# Mutating a nanobody against an HxlR family regulator

An aspartate sits in a short loop just past the end of a helix, with an alanine on one side and a glutamate on the other. It marks the site studied here, on a DNA-binding HxlR family transcriptional regulator from Methanococcus maripaludis. The binder is a 126-residue nanobody (VHH). Every structure and outcome below reflects a computed view of the interface, not a laboratory measurement.

Target sequence: MILKLINKKHVKEILYLLNSADELYFAEICKNIPEAHNGSINRTLQELYDFKMVSKREEGTTKLSKTFYSISILGMESLKFYELEEKLEEKYCTNGPII

Starting nanobody: EVQLQASGGGLVQAGGSLRLSCAASGRPLSSFNVAWFRQAPGKEREFVTAINRRDGSTSYTDSVKGRFTISRDNAKNTVYLEMNSLKPEDTAVYYCATIINFGGSFSPANVRANYWGQGTQVTVSS

Residues are numbered sequentially along each chain, not by an antibody scheme. At the start, the binder's CDR1 loop meets target Ala21, Asp22, Glu23 and Glu28. CDR2 covers target Asn19 through Asp22, and CDR3 reaches target Leu17, Ser20, Glu28 and Asn32. Each mutant is made from, and compared with, the template: the best design so far.

## R27N

Is the R27N mutant going to bind the target worse?

Result: Yes, it is predicted to bind worse. In CDR1, Arg27 forms a salt bridge with target Glu28 and a hydrogen bond to the backbone of target Glu23. Asparagine is shorter and uncharged, which may explain the decline, but the mutant cannot be placed reliably enough to read its contacts.

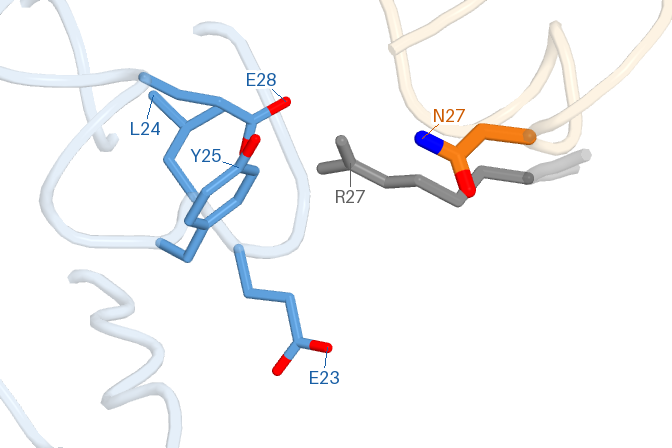
R27N beside target Glu23 and Glu28, with the old side chain gray, the new one orange and target residues blue. Dashes in these pictures mark polar contacts in a single prediction; the text counts only contacts that most of the models share.

## I100R

What does I100R do to complex formation?

Result: Complex formation is predicted to be strongly disfavoured. Ile100 in CDR3 rests against target Leu17, Ser20 and Asn32. The mutant has no dependable modelled position, so the cause is an inference: a charged group probably fits poorly in this partly nonpolar spot.

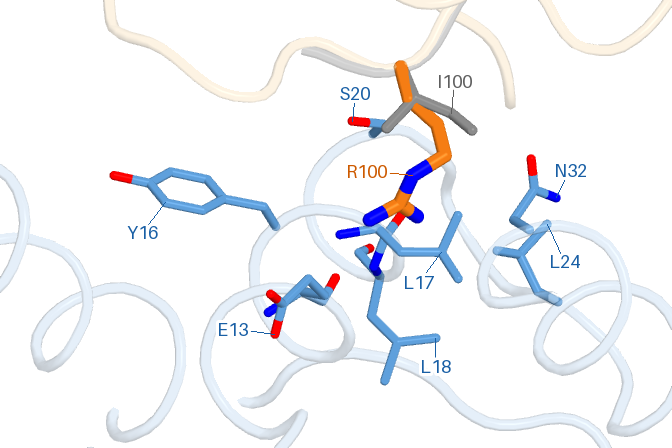
I100R laid onto the template's pose, near target Leu17, Ser20 and Asn32.

## G103W and N114Q

Are G103W and N114Q together expected to enhance or reduce affinity?

Result: They are expected to reduce it. In CDR3, Gly103 only grazes target Tyr16, whereas Trp103 lies against target Lys12. Binder Asn114 hydrogen bonds to target Asn32, but the longer Gln114 merely brushes that area. Binder Asn101 also loses its backbone bond to target Ser20, while binder Arg53 gains a bond to that serine's backbone. Neither mutation can be blamed alone.

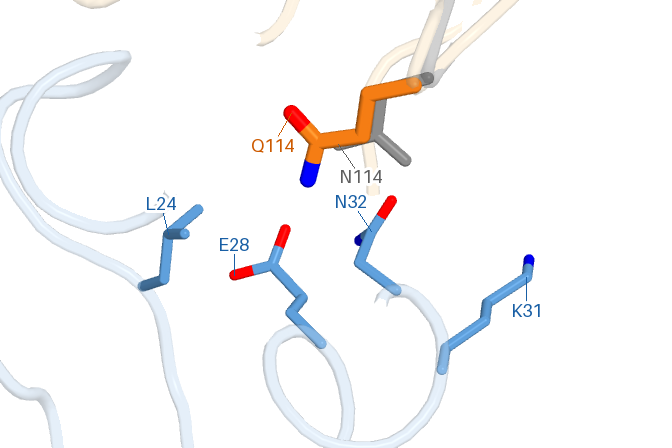
N114Q near target Leu24, Glu28 and Asn32.

## G104Y

Does G104Y improve, impair or maintain binding?

Result: It likely maintains binding, and the template stays. Gly104 in CDR3 skims target Tyr16, Glu83 and Glu86. Tyrosine lays its side chain against target Glu83, but the added contact brings no clear predicted benefit.

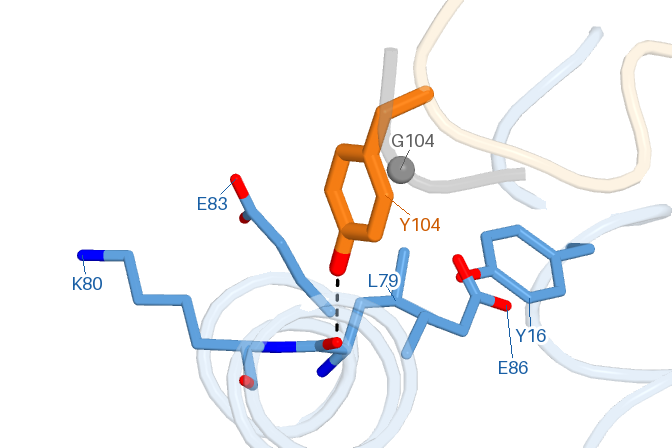
G104Y near target Tyr16, Glu83 and Glu86.

## R27S

If the binder carries R27S, does its binding get stronger?

Result: No, it is predicted to weaken instead. Serine keeps no lasting hold on the target, giving up arginine's links to target Glu23 and Glu28, presumably for lack of reach and charge. The effect spreads to CDR3, where Ile100 leaves target Asn32 and Tyr115 loses its hydrogen bond to target Glu28.

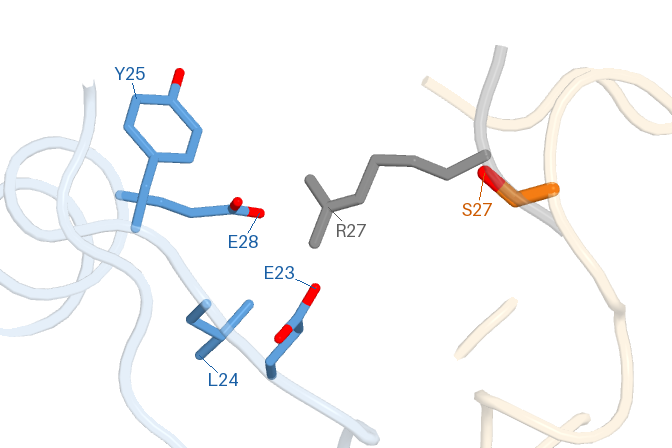
R27S beside target Glu23 and Glu28.

## F32L

Will the F32L mutant bind the target worse?

Result: Yes, modelled binding is worse. Phe32 in CDR1 presses against target Ala21, a contact that leucine does not sustain. Binder Ser31 also loses its hydrogen bonds to target Asp22, and binder Arg27 its bond to the backbone of target Glu23. The aromatic ring may therefore help position its neighbours in the loop.

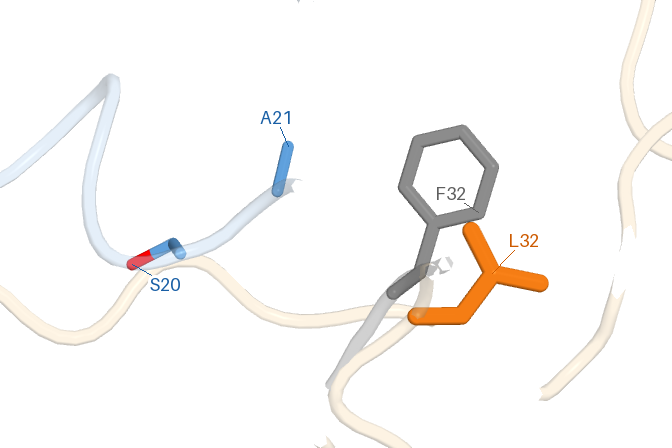
F32L beside target Ser20 and Ala21.

## R27Y

How does R27Y affect complex formation?

Result: Complex formation is predicted to be disfavoured. Tyrosine is large and can donate a hydrogen bond, but it cannot replace the salt bridge to target Glu28. That is a plausible cause only, since no trustworthy arrangement of this complex emerges.

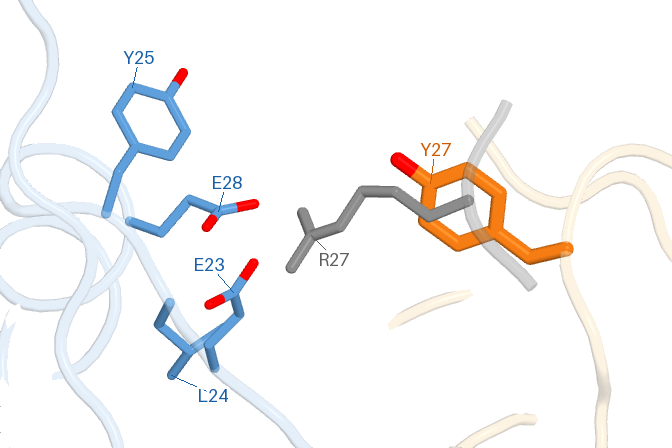
R27Y near target Glu23, Tyr25 and Glu28.

## N101I

Is N101I expected to be affinity-enhancing or affinity-reducing?

Result: It is expected to be enhancing, and N101I joins the template. This CDR3 position bonds to target Ser20 through its backbone, so the bond survives the change of side chain. The new contact appears next door, where binder Phe102 settles against target Leu17. Isoleucine, branched close to the backbone, may help by shaping the loop.

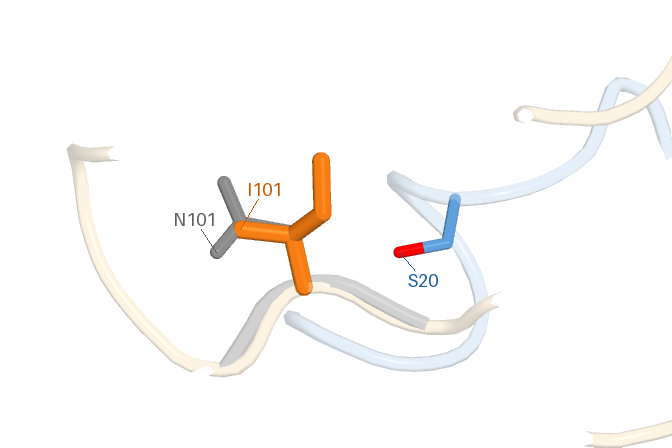
N101I beside target Ser20.

## S31Y

Is S31Y likely to improve, impair or maintain binding?

Result: It likely impairs binding. Ser31 in CDR1 sits against target Asp22 and hydrogen bonds to it through both backbone and side chain. Tyrosine keeps the packing and the backbone bond but loses the side-chain bond, probably because its hydroxyl lies too far out. Binder Phe102 also comes away from target Leu17.

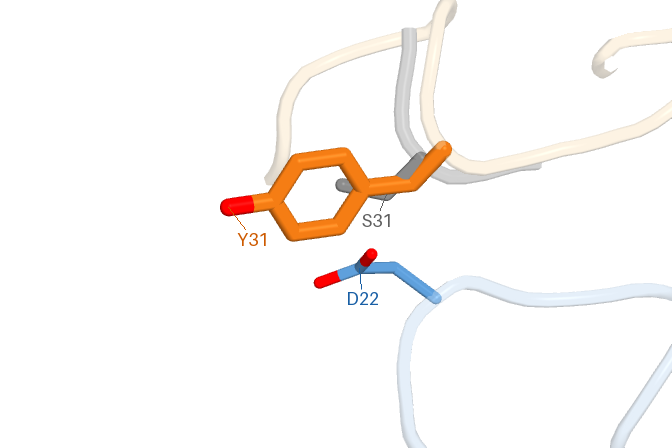
S31Y beside target Asp22.

## R27K

Would a binder carrying R27K hold the target more tightly?

Result: No, its hold is predicted to weaken. Lysine preserves the salt bridge with target Glu28 but not the bond to the backbone of target Glu23, and binder Phe32 parts from target Ala21. Charge alone seems insufficient: arginine's broad guanidinium group can serve neighbouring acceptors more readily than lysine's amine.

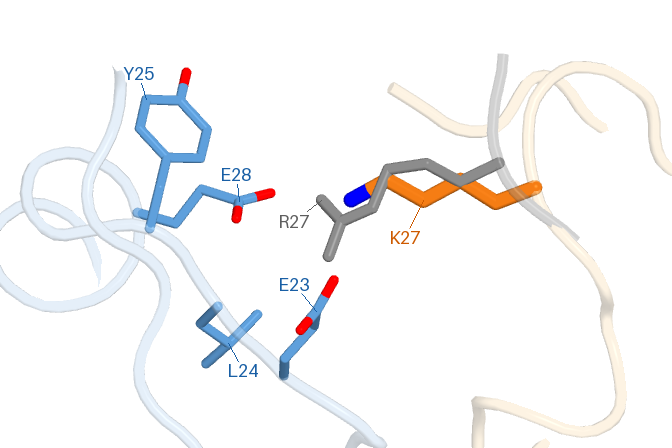
R27K beside target Glu23 and Glu28.

## R53H and G104Q

Is the mutant with R53H and G104Q going to bind worse?

Result: No, it is predicted to bind better, and both mutations enter the template. In CDR2, His53 retains arginine's bonds to the backbone of target Asn19 and Ala21 and its fit against target Ser20 and Ala21. The salt bridge with target Asp22 becomes a hydrogen bond with close packing. In CDR3, Gln104 leans on target Glu83, which glycine hardly reaches.

Elsewhere, binder Asn33 closes on target Ser20 and pairs with it backbone to backbone, binder Arg54 gains a bond to the backbone of target Asn19, and binder Phe102 leaves target Leu17. The compact histidine may allow a closer approach, but the two mutations' contributions cannot be separated.

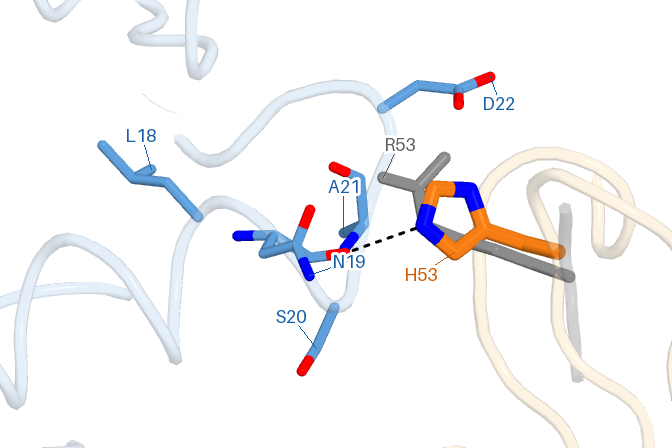
R53H near target Asn19, Ser20, Ala21 and Asp22.

## R54L

What is the effect of R54L on complex formation?

Result: The complex is predicted to form less readily. Arg54 in CDR2 hydrogen bonds to the backbone and side chain of target Asn19 and lies along target Met76. Leucine keeps only a glancing contact with that methionine. Its shorter, nonpolar side chain cannot make those bonds, which probably accounts for the loss.

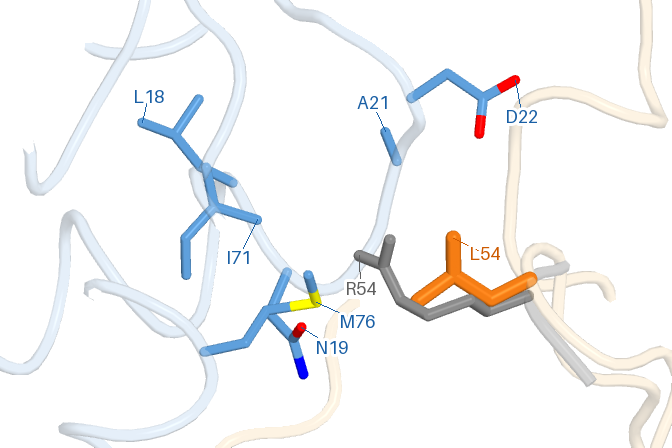
R54L near target Asn19 and Met76.

## H53Y and Y115F

Should H53Y with Y115F raise or lower affinity?

Result: The pair is expected to lower it. Binder Tyr53 still covers target Ser20 through Asp22, but its hydrogen bonds go to the backbone of target Ala21 and Asp22, leaving target Asn19 and the aspartate's side chain. In CDR3, Phe115 lacks the hydroxyl that bonds to target Glu28 and makes no persistent contact.

Binder Asn33 gains a bond to the backbone of target Ser20. However, binder Ser31 loses its side-chain bond to target Asp22, binder Phe32 leaves target Ala21, and binder Arg54 releases the backbone of target Asn19. Either mutation, or both, could be responsible.

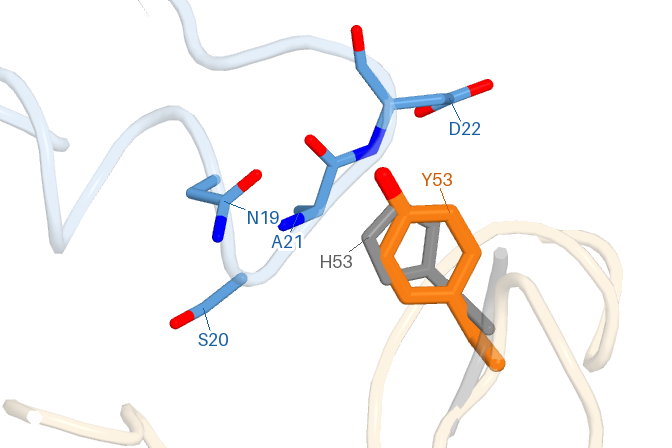
H53Y near target Asn19, Ser20, Ala21 and Asp22.

## H53G

Does H53G improve binding, impair it or leave it as it is?

Result: It likely impairs binding severely. Glycine keeps none of histidine's contacts with target Asn19 through Asp22. Binder Ser31 loses its side-chain bond to target Asp22, binder Phe32 its contact with target Ala21, and binder Asn33 its backbone pairing with target Ser20. A new bond from binder Arg54 to the backbone of target Ala21 does not appear to compensate. The histidine seems to brace CDR1 as well as gripping the target.

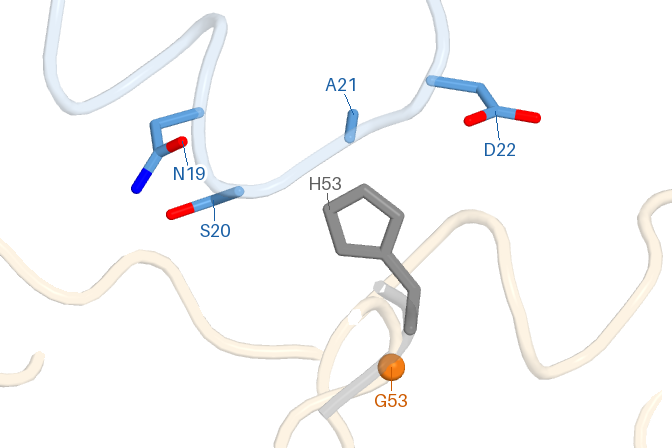
H53G near target Asn19, Ser20, Ala21 and Asp22.

## N114M

If the binder carries N114M, does it bind more strongly?

Result: Yes, binding is predicted to strengthen, and N114M is carried forward. This CDR3 position exchanges a hydrogen bond to target Asn32 for packing against target Leu24. Flexible, nonpolar methionine suits a leucine neighbour, and covering that surface may be worth more than a bond that water can also supply.

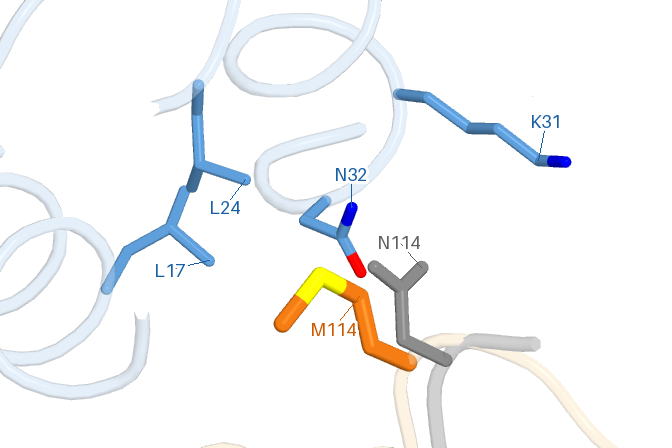
N114M near target Leu17, Leu24 and Asn32.

## F102Y

Is the F102Y mutant going to bind worse?

Result: No, it is predicted to bind about equally, and the template keeps Phe102. Either ring at this CDR3 position rests on target Tyr16, and the added hydroxyl finds no partner on the target. Binder Arg112 loses its bond to the backbone of target Asn32 at no evident net cost.

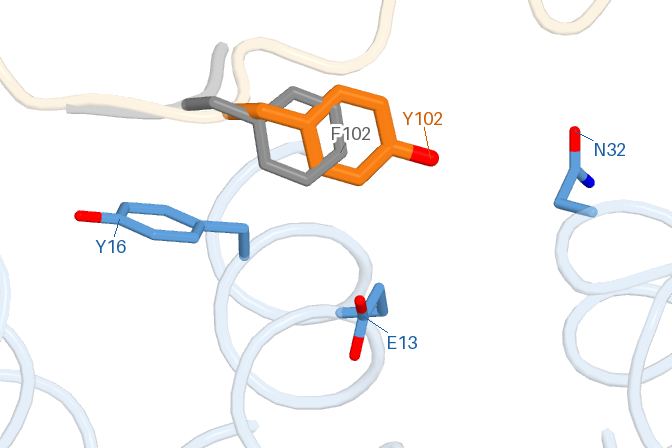
F102Y near target Glu13, Tyr16 and Asn32.

## I100W

How does complex formation respond to I100W?

Result: Complex formation is predicted to be favoured, and I100W joins the template. Where isoleucine meets target Leu17, Ser20 and Asn32, tryptophan spreads along the target helix over Glu13, Tyr16 and Leu17. Binder Phe102 now reaches target Lys12 and binder Met114 reaches target Asn32, though binder Arg112 loses its bond to that asparagine's backbone. The contrast with I100R suggests that this spot accepts bulk if it is uncharged and largely nonpolar.

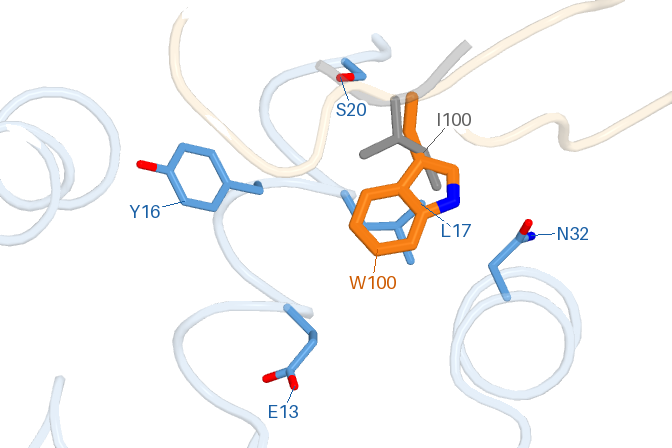
I100W near target Glu13, Tyr16 and Leu17.

## F102Y alongside Trp100

With binder Trp100 in place, is F102Y expected to enhance or reduce affinity?

Result: It is expected to do neither, so the template is unchanged. Both rings lie against target Lys12, Glu13 and Tyr16. As before, the ring appears to do the work, with the hydroxyl simply tolerated.

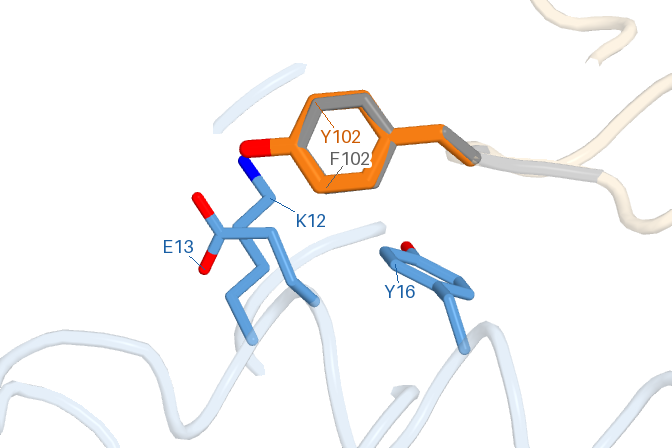
F102Y near target Lys12, Glu13 and Tyr16.

## G103V

Will G103V improve, impair or maintain binding?

Result: It likely impairs binding. Glycine only brushes target Tyr16, and valine does little more against target Tyr16 and Glu86. Nearby, binder Ile101 loses its backbone bond to target Ser20 and binder Phe102 leaves target Tyr16. In CDR2, His53 regains bonds to the backbone of target Asn19 and Ala21, while binder Arg54 loses its bond to that asparagine's backbone.

CDR3 may need glycine's flexibility here. The mutant containing G103W loses the same bond to target Ser20, which fits this idea, although it carries N114Q too.

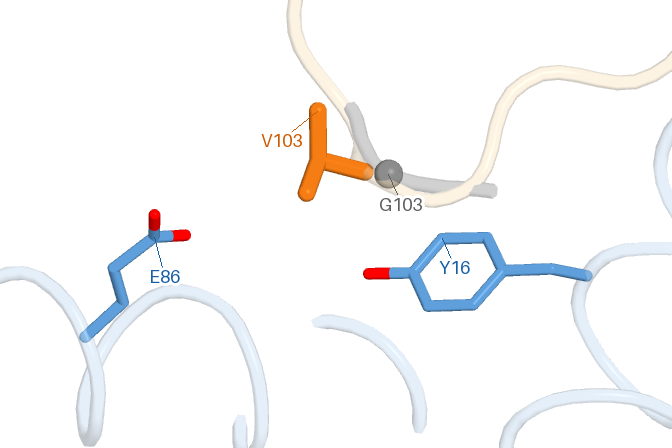
G103V near target Tyr16 and Glu86.

## The resulting design

The best design carries R53H, I100W, N101I, G104Q and N114M. It is predicted to bind far better than the starting nanobody, and its interface is modelled with confidence.

Final sequence: EVQLQASGGGLVQAGGSLRLSCAASGRPLSSFNVAWFRQAPGKEREFVTAINHRDGSTSYTDSVKGRFTISRDNAKNTVYLEMNSLKPEDTAVYYCATIWIFGQSFSPANVRAMYWGQGTQVTVSS

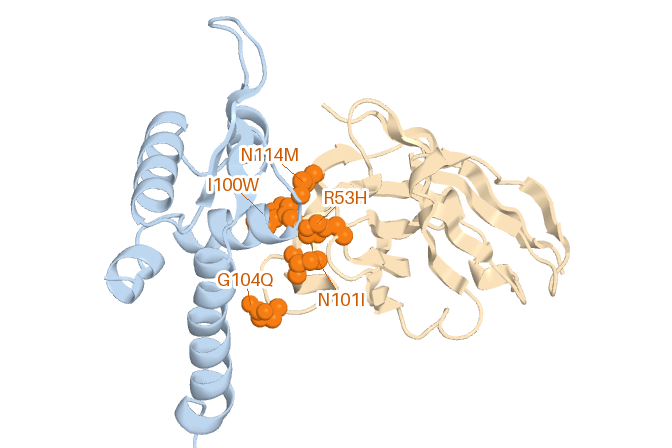
The whole final complex, with the target pale blue, the binder pale orange and the side chains that differ from the start as orange spheres.

## What this target wants from a binder

The predictions favour a close fit around target Asn19 through Asp22. On the binder, that means a small hydrogen-bonding serine at 31, an aromatic ring at 32, backbone pairing from Asn33 and a long hydrogen-bond donor, arginine, at 54. Position 53 needs a side chain that both packs and bonds. Histidine serves well, though its advantage over arginine is seen only together with G104Q. Target Glu28 is held by binder Tyr115 and Arg27, and that arginine outperforms every replacement tried, even lysine.

Along the target helix and around target Leu24, the predictions favour nonpolar bulk from CDR3: tryptophan at 100, phenylalanine or tyrosine at 102 and methionine at 114. Isoleucine at 101 seems to help indirectly, and position 104 tolerates larger side chains.

The predictions argue most strongly against arginine at binder position 100 and against removing the side chain at 53. They also discourage tyrosine at 31, leucine at 32 or 54, and replacing the glycine at 103 with something bulky.